# Side-chain changes in a minibinder against a staphylococcal head-tail adaptor

The target was a putative head-tail adaptor from Staphylococcus.

Target sequence: MFLEEFPHTITVERKAVTVDHTAYPPKEVTKISSEMMKAFMDTPTTSQLADFKAIGVELSSMLFVPYGADIRRTDIIIYDDVKYKLNGDLEDQGRQHEIYRVPLIRA

Starting binder: GESKEERAARILVRAAAILRELPKDSPEAKEYREKAKRAIRILLADPKYREKVKIRGEEILELLDGGHDKRAAFFLTIFTKKVYKILQQ

The predicted pose of the binder on its target:
């Protein structure tokens, strides 16, 4: 029996700004949506973060999602109640149309 | 019996599980890192598999050489599914 390829669940939080034309004057309205998806979060442990921070190195997280996943540059990624920002573009890992890869930084 | 390619695939399924869960310095992780590398090389040497799995296989070999066990295990789960699809043909 194969292991599940994407064993983690993340929440993708997206902010949209619209204009409410029923207000005078018209005003911007911010809406926040969230969607869950399967992923692989390659995250340093708390112990690793502390050990490497002590020598001046900040370890980064890497997010892997299925190819074609709807994740945008400004989305917030939530995993284990920790918020992350994208720290780069989604890349097609190995150009095999199987996996997107993107580095993350804590928000 | 089981062909060497079938055995290689079976070893890789086990290696993915072990490398995902165990610390990289554990004896079992060290054992299966080496077994995984040998198994991947067997498949890359076989023309039936090579062209379909070469890019991912070489990527996993680099990850294993670098001690990136959890990331290697992630790619192994994808790699082994491809191998088993070829075995079933």
């Amino acid at each position: 029996m194969f292991l599940e390829e994407f064993p983690h669940t993340i929440t993708v939080e997206r902010k949209a700004v619209t204009v409410d034309h029923t207000a005078y004057p018209p005003k911007e309205v911010t809406k926040i949506s969230s969607e869950m998806m399967k992923a692989f979060m390659d995250t340093p442990t708390t112990s690793q973060l502390a050990d490497f921070k002590a020598i001046g190195v900040e370890l980064s997280s890497m997010l892997f999602v299925p190819y074609g996943a709807d994740i945008r540059r400004t989305d917030i990624i939530i995993y284990d109640d920790v918020k992350y920002k994208l720290n780069g573009d989604l890349e097609d890992q190995g150009r095999q149309h199987e996996i997107y890869r993107v580095p993350l930084i804590r928000a | 019996g089981e062909s060497k390619e079938e055995r290689a695939a079976r070893i890789l399924v086990r290696a993915a599980a072990i490398l995902r869960e165990l610390p990289k310095d554990s004896p079992e992780a060290k054992e299966y890192r080496e077994k995984a590398k040998r198994a991947i090389r067997i498949l890359l040497a076989d023309p039936k598999y090579r062209e379909k799995v070469k890019i991912r296989g070489e990527e996993i070999l680099e990850l294993l050489d670098g001690g990136h066990d959890k990331r290697a295990a992630f790619f192994l789960t994808i790699f082994t599914k491809k191998v088993y699809k070829i075995l079933q043909q």

All structures and outcomes described here were predicted by computation, and none was tested experimentally.

## Step 1: Ala17→Tyr

Ala17, in helix 1 of the binder, only grazed target Leu3. The Ala17→Tyr change seemed to do nothing for predicted binding. The tyrosine did rest against Leu3, but this extra contact apparently counted for little. The starting design remained the template, the best design so far and the basis for the next change.

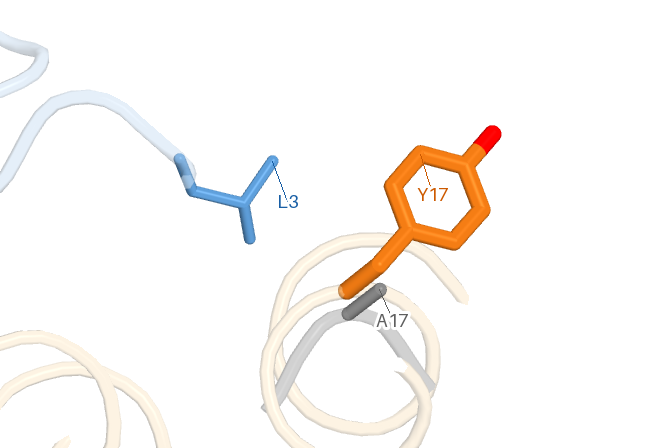
Ala17→Tyr beside target Leu3, with the old side chain in gray, the new one in orange and the target residue in blue. Each close-up shows one of several predicted models, with close polar atoms joined by dashes; only those that persist from model to model count as bonds in the text.

## Step 2: Lys81→Tyr

Binder Lys81, in helix 4, lay against target Phe2 and formed a salt bridge with target Glu5. In the Lys81→Tyr mutant, predicted binding was diminished, and the template kept its lysine. The variant could not be placed reliably on the target, perhaps because a neutral ring could not replace the charge pair with Glu5.

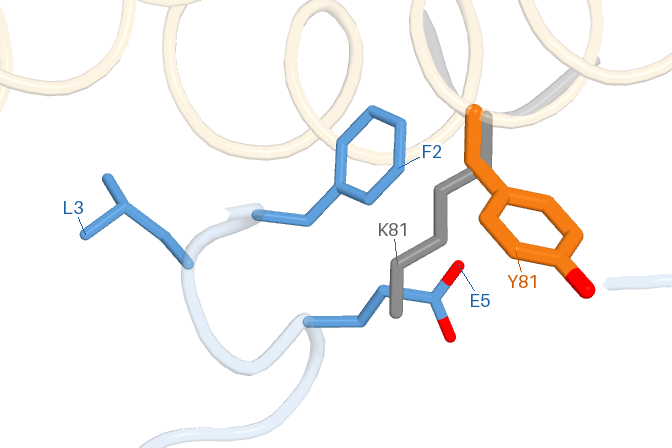
Lys81→Tyr, superimposed on the earlier design's pose, with target Phe2, Leu3 and Glu5.

## Step 3: Lys70→Thr

Lys70, also in helix 4, made marginal contact with target Phe40. Applied to the template, Lys70→Thr yielded a binder predicted to be equivalent, and it was not retained. The short, branched threonine settled against Phe40, which suggested that closer packing at this spot offered little.

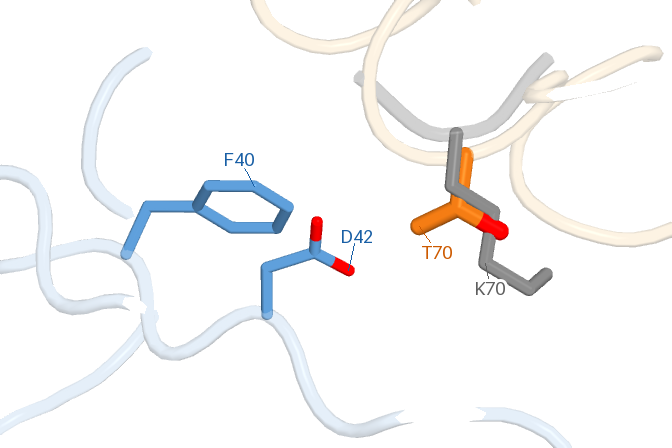
Lys70→Thr with target Phe40 and Asp42.

## Step 4: His68→Arg

His68 sat in a binder loop and had no lasting contact with the target. The His68→Arg change seemed to help predicted binding, and it entered the template. The arginine formed a salt bridge with target Asp42, already a partner of binder Arg71, while binder Ala17 came to rest on target Leu3. Greater reach and a dependable positive charge probably let arginine engage a carboxylate that histidine had missed.

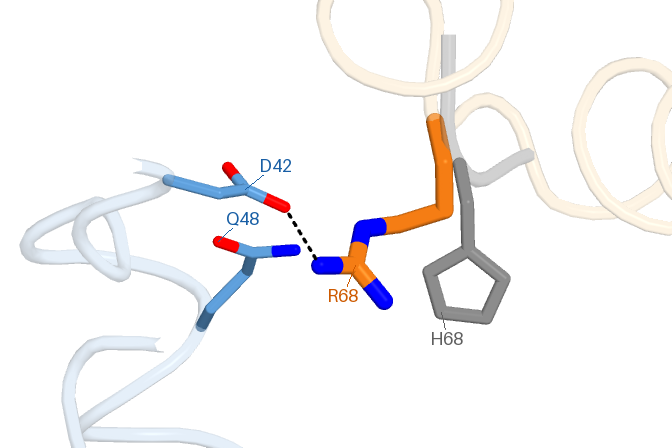
His68→Arg with target Asp42 and Gln48.

## Step 5: Arg56→Val

From helix 3, binder Arg56 lay along target Gln93 and Gln96, hydrogen-bonded to the Gln93 backbone and paired with target Glu98. In the Arg56→Val mutant, predicted binding was greatly diminished, and the change was dropped. No dependable bound arrangement emerged. A valine side chain offers neither charge nor hydrogen bonds, so the binder probably lost an important hold on this target loop.

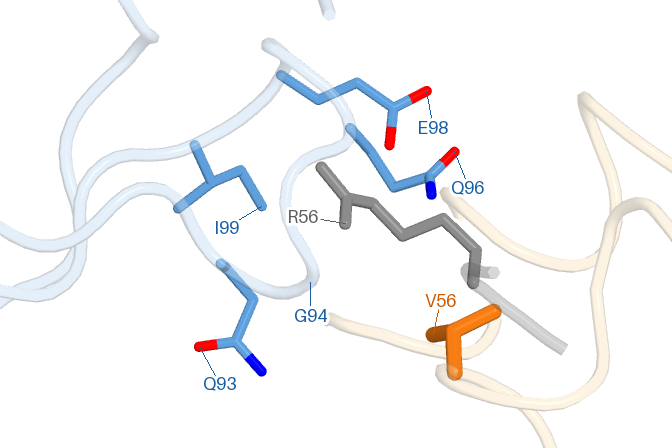
Arg56→Val with target Gln93, Gly94, Gln96, Glu98 and Ile99.

## Step 6: Lys70→Arg

Binder Lys70 still only brushed target Phe40. Lys70→Arg yielded a binder of about the same modelled affinity, so lysine stayed. The arginine formed a salt bridge with target Asp42, but that carboxylate was already served by binder Arg68 and Arg71, and another partner was plausibly redundant.

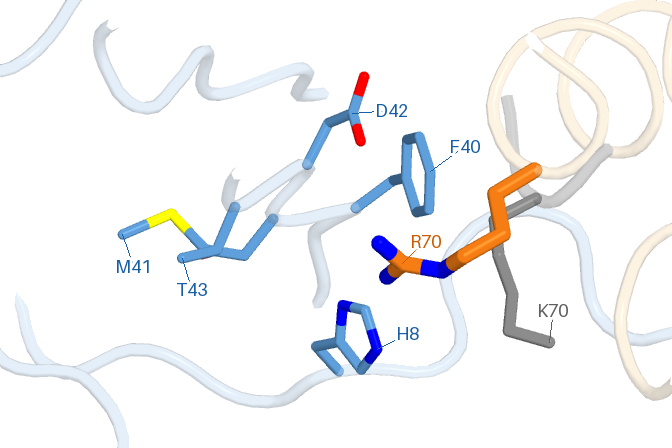
Lys70→Arg with target His8, Phe40, Met41, Asp42 and Thr43.

## Step 7: Val13→Glu

Binder Val13, in helix 1, made a hydrophobic contact with target Phe2. The Val13→Glu change seemed to improve predicted binding and was carried forward. The glutamate itself found no steady partner. Binder Ile78 picked up Phe2, while binder Ala17 and Arg20 left target Leu3, and Arg20 lost its hydrogen bond to the backbone of target Glu4. These contacts did not readily explain the gain.

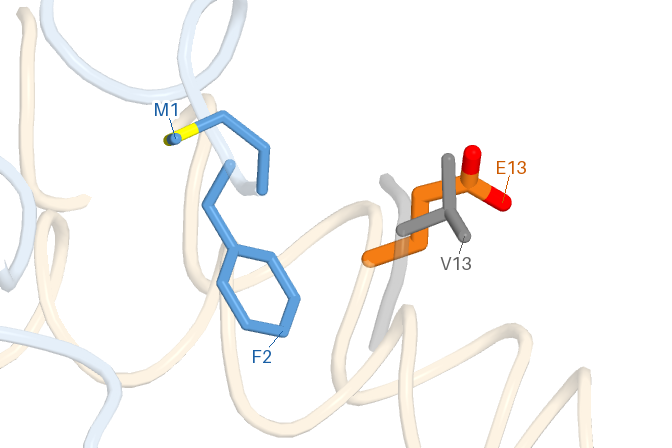
Val13→Glu with target Met1 and Phe2.

## Step 8: Ile55→Thr + Arg68→His + Phe75→Leu

In the template, Ile55 of helix 3 touched target Gln96, the loop residue Arg68 paired with target Asp42, and Phe75 of helix 4 covered target Phe64, Gln93 and Ile99. In the triple mutant, computed binding was diminished, and the template stood.

Thr55 merely skimmed target Gly94 and Gln96, His68 lost the salt bridge, and Leu75 scarcely reached Ile99. Reversing the favorable change of step 4 probably contributed, although its cost could not be separated from that of the smaller side chains at 55 and 75.

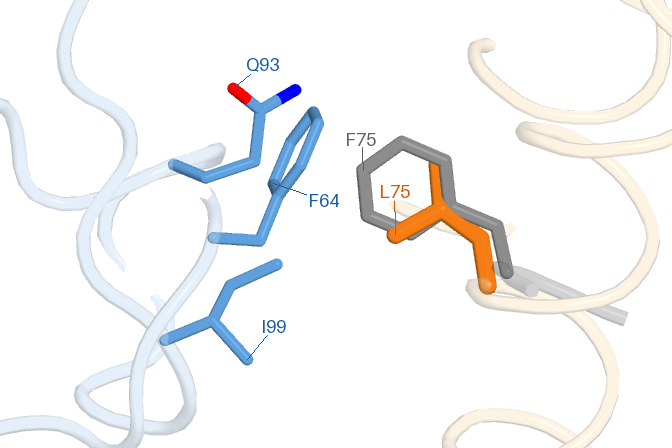
Phe75→Leu with target Phe64, Gln93 and Ile99.

## Step 9: Arg56→Pro + Glu59→Asp + Arg71→Lys

Binder Arg56 engaged target Gln93, Gln96 and Glu98, and its helix 3 neighbor Glu59 lightly touched target Gln93 and Gly94. In helix 4, Arg71 lay across target Phe40, Met62 and Phe64 and paired with Asp42. Together, the changes yielded a binder predicted to be looser, and none was kept.

The binder shifted on the target. Pro56 met Gly94 and Gln96 and made a backbone hydrogen bond to Gln93, but could not pair with Glu98. Asp59 made no steady contact, and Lys71 kept the Asp42 bridge while losing Met62. The missing charge at 56 was a plausible cause, though not an isolated one.

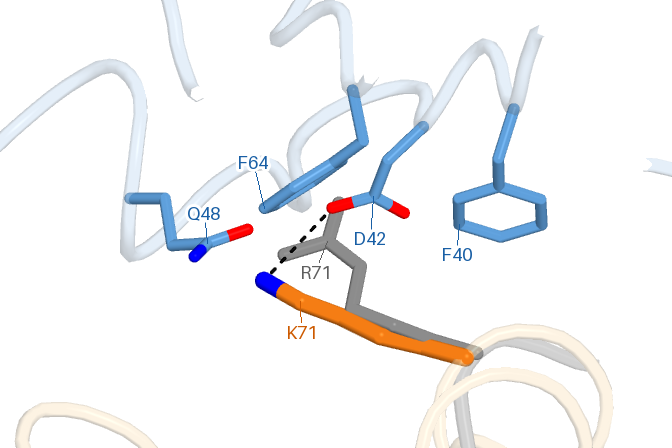
Arg71→Lys with target Phe40, Asp42, Gln48 and Phe64, the earlier binder superimposed on the new pose.

## Step 10: Ile55→Tyr + Thr77→Leu

Binder Ile55 rested on target Gln96, and Thr77, in helix 4, on target Glu5. The paired changes seemed to help predicted binding, and both joined the template.

Tyr55 spread over target Gln93, Gly94 and Gln96 and hydrogen-bonded to the Gly94 backbone. Binder Arg56 left Gln96 and moved its hydrogen bond from the backbone of Gln93 to the side chain. Leu77 kept the Glu5 contact. A broad ring with a polar tip appeared well suited to this target loop, but leucine, which favors helices more than threonine does, may have shared the credit.

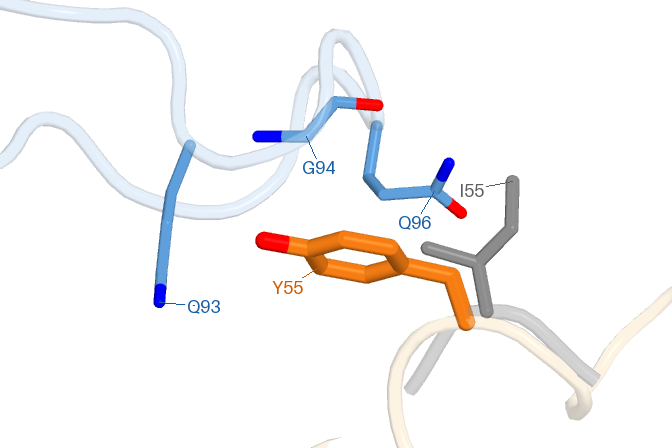
Ile55→Tyr with target Gln93, Gly94 and Gln96.

## Step 11: Ile78→Val + Thr80→Leu

In binder helix 4, Ile78 touched target Phe2, Glu5 and Ile99, whereas Thr80 had no regular partner. In the double mutant, predicted binding was preserved, and the template was left alone. Val78 contacted target Glu5 and Glu98, Leu80 reached target Met1, and binder Glu13 engaged Met1 and the Phe2 backbone. Gains at the target's N-terminus may have offset hydrophobic contact lost at position 78.

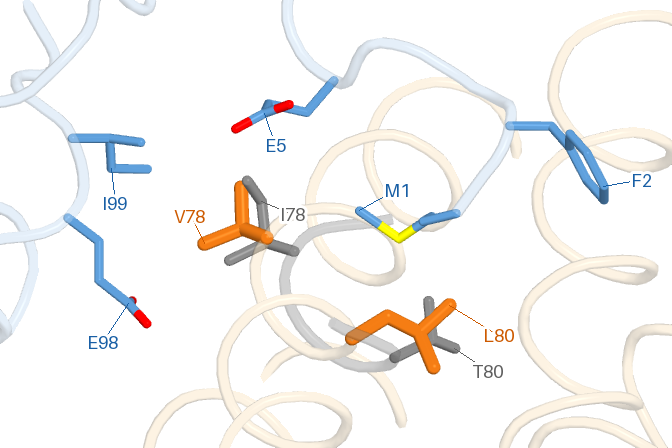
Ile78→Val + Thr80→Leu with target Met1, Phe2, Glu5, Glu98 and Ile99.

## Step 12: Leu77→Arg

Binder Leu77 lay against target Glu5. Applied to the template, Leu77→Arg yielded a far looser binder in the prediction and was discarded.

Yet the arginine formed a salt bridge with Glu5, and binder Arg68 gained hydrogen bonds to target Thr43 and Pro44. Binder Ile78 lost its contact with Glu5, hinting that the long, charged side chain disturbed the seating of helix 4, but the contacts did not account for so large a decline.

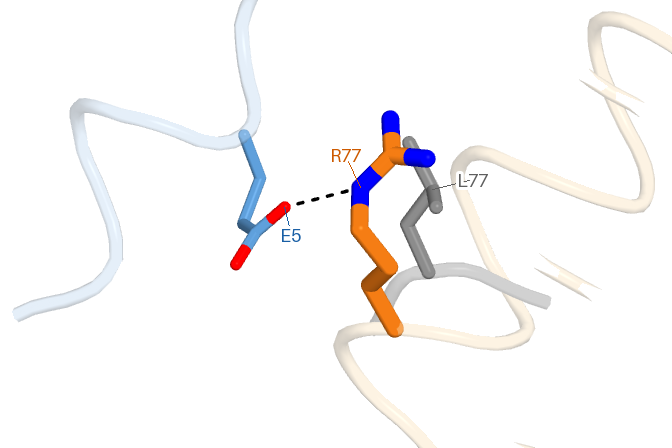
Leu77→Arg with target Glu5.

## Step 13: Phe74→Gln + Ile78→Leu + Lys82→Gln

These binder residues shared one face of helix 4. Phe74 nestled among target Phe6, Phe40, Phe64 and Ile99; Ile78 touched target Phe2, Glu5 and Ile99; and Lys82 met target Phe2 and paired with Glu98. The combined changes seemed to hurt predicted binding severely and were not adopted.

The binder's position became too uncertain to assign contacts. Placing a polar amide in an aromatic cluster was a likely cause, although the reshaped side chain at 78 and the lost charge at 82 could also have mattered.

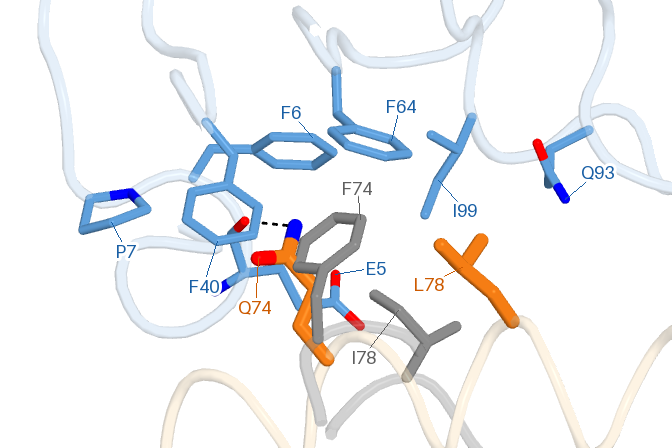
Phe74→Gln + Ile78→Leu with target Glu5, Phe6, Pro7, Phe40, Phe64, Gln93 and Ile99.

## Step 14: Phe74→Arg

Here binder Phe74, seated against target Phe6, Phe40, Phe64 and Ile99, was changed alone. In the Phe74→Arg mutant, modelled binding was sharply diminished, so phenylalanine stayed. No well-defined complex was obtained. Burying a charge among nonpolar side chains is costly, and this result, like the preceding one, suggested that the patch needed a hydrophobic partner.

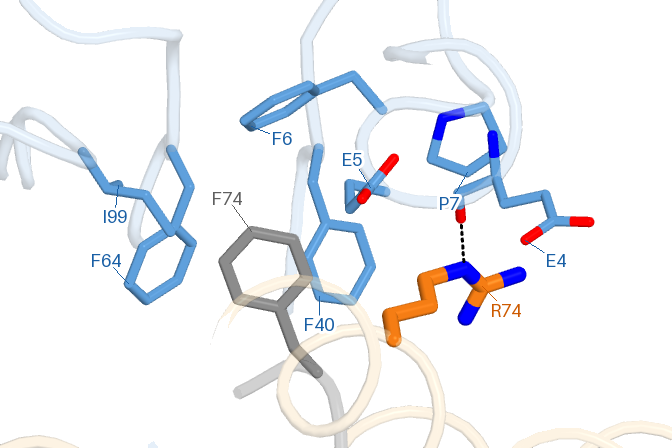
Phe74→Arg with target Glu4, Glu5, Phe6, Pro7, Phe40, Phe64 and Ile99.

## Step 15: Ile18→Val + Glu59→Gln + Thr80→Leu

Binder Ile18, in helix 1, and Thr80 had no persistent target contacts, while Glu59 hydrogen-bonded to target Gln93. The three changes yielded a binder predicted to be tighter, which became the template.

Val18 stayed off the interface, Gln59 kept the hydrogen bond, and Leu80 just reached target Met1. Binder Lys82 gained a hydrogen bond to target Gln96 and binder Arg71 packed against target Asp42, though binder Phe75 left target Ile99. Removing a negative charge facing the loop that bears target Glu98 may have helped, but no single change could be credited.

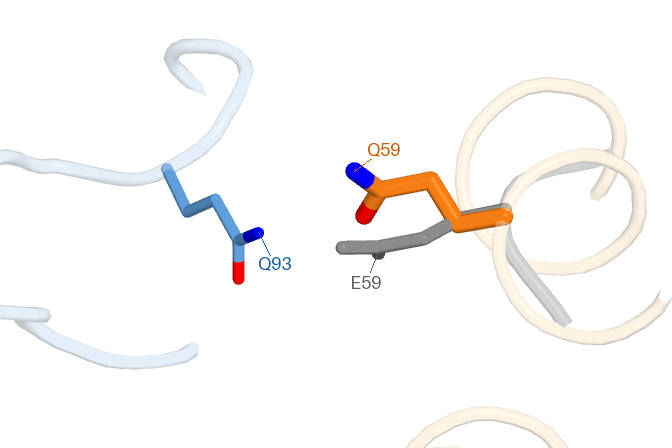
Glu59→Gln with target Gln93.

## Step 16: Glu21→Lys + Gly57→Ala + Tyr84→Glu

Neither Glu21, in binder helix 1, nor Gly57, in helix 3, held the target, whereas Tyr84, in helix 4, leaned on target Met1. The changes seemed to make no real difference to predicted binding and were not kept. None of the new residues made steady contact, and packing was lost between binder Phe75 and target Gln93 and between binder Lys82 and target Glu98. The contact of Tyr84 with Met1 thus appeared dispensable, unless the other changes compensated.

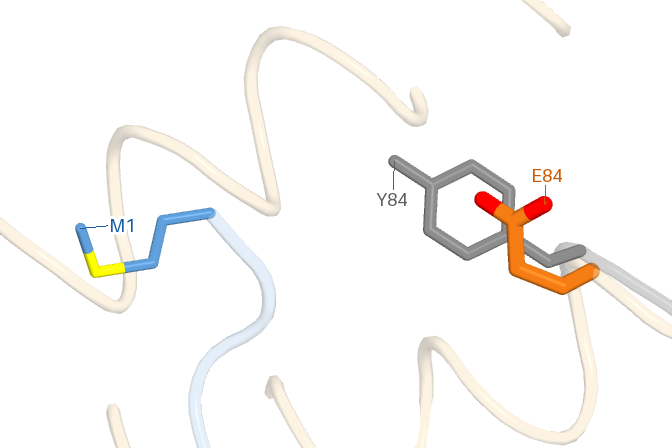
Tyr84→Glu with target Met1.

## The resulting design and what the target favored

The best design was the template from step 15, which carried Val13→Glu + Ile18→Val + Ile55→Tyr + Glu59→Gln + His68→Arg + Thr77→Leu + Thr80→Leu. It was predicted to bind far better than the start, with a confidently modelled interface in which binder Glu13 now touched target Met1 and hydrogen-bonded to the Phe2 backbone.

Final binder: GESKEERAARILERAAAVLRELPKDSPEAKEYREKAKRAIRILLADPKYREKVKYRGEQILELLDGGRDKRAAFFLLIFLKKVYKILQQ

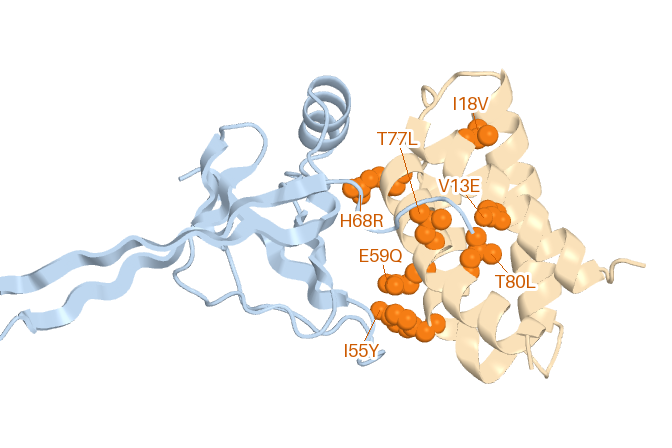
The final complex, with the target in pale blue, the binder in pale orange and the side chains that differ from the start as orange spheres.

The predictions favored a hydrophobic center on binder helix 4, with Phe74 set among target Phe6, Phe40, Phe64 and Ile99 and flanked by binder Phe75, Leu77 and Ile78. Around it they favored positive side chains facing the target's carboxylates: Arg68 and Arg71 for Asp42, Lys81 for Glu5, and Arg56 and Lys82 for Glu98. On helix 3, neutral hydrogen-bonding residues, Tyr55 and Gln59, appeared to suit the target loop from Gln93 to Gln96, although neither was tested alone.

The predictions disfavored a polar or charged residue at binder position 74, loss of the positive charge at 56 or 81, and arginine at 77. Extra contacts from positions 17 and 70 brought no benefit. A new salt bridge was therefore no guarantee of tighter predicted binding: it accompanied a gain at position 68, no difference at 70 and a large loss at 77.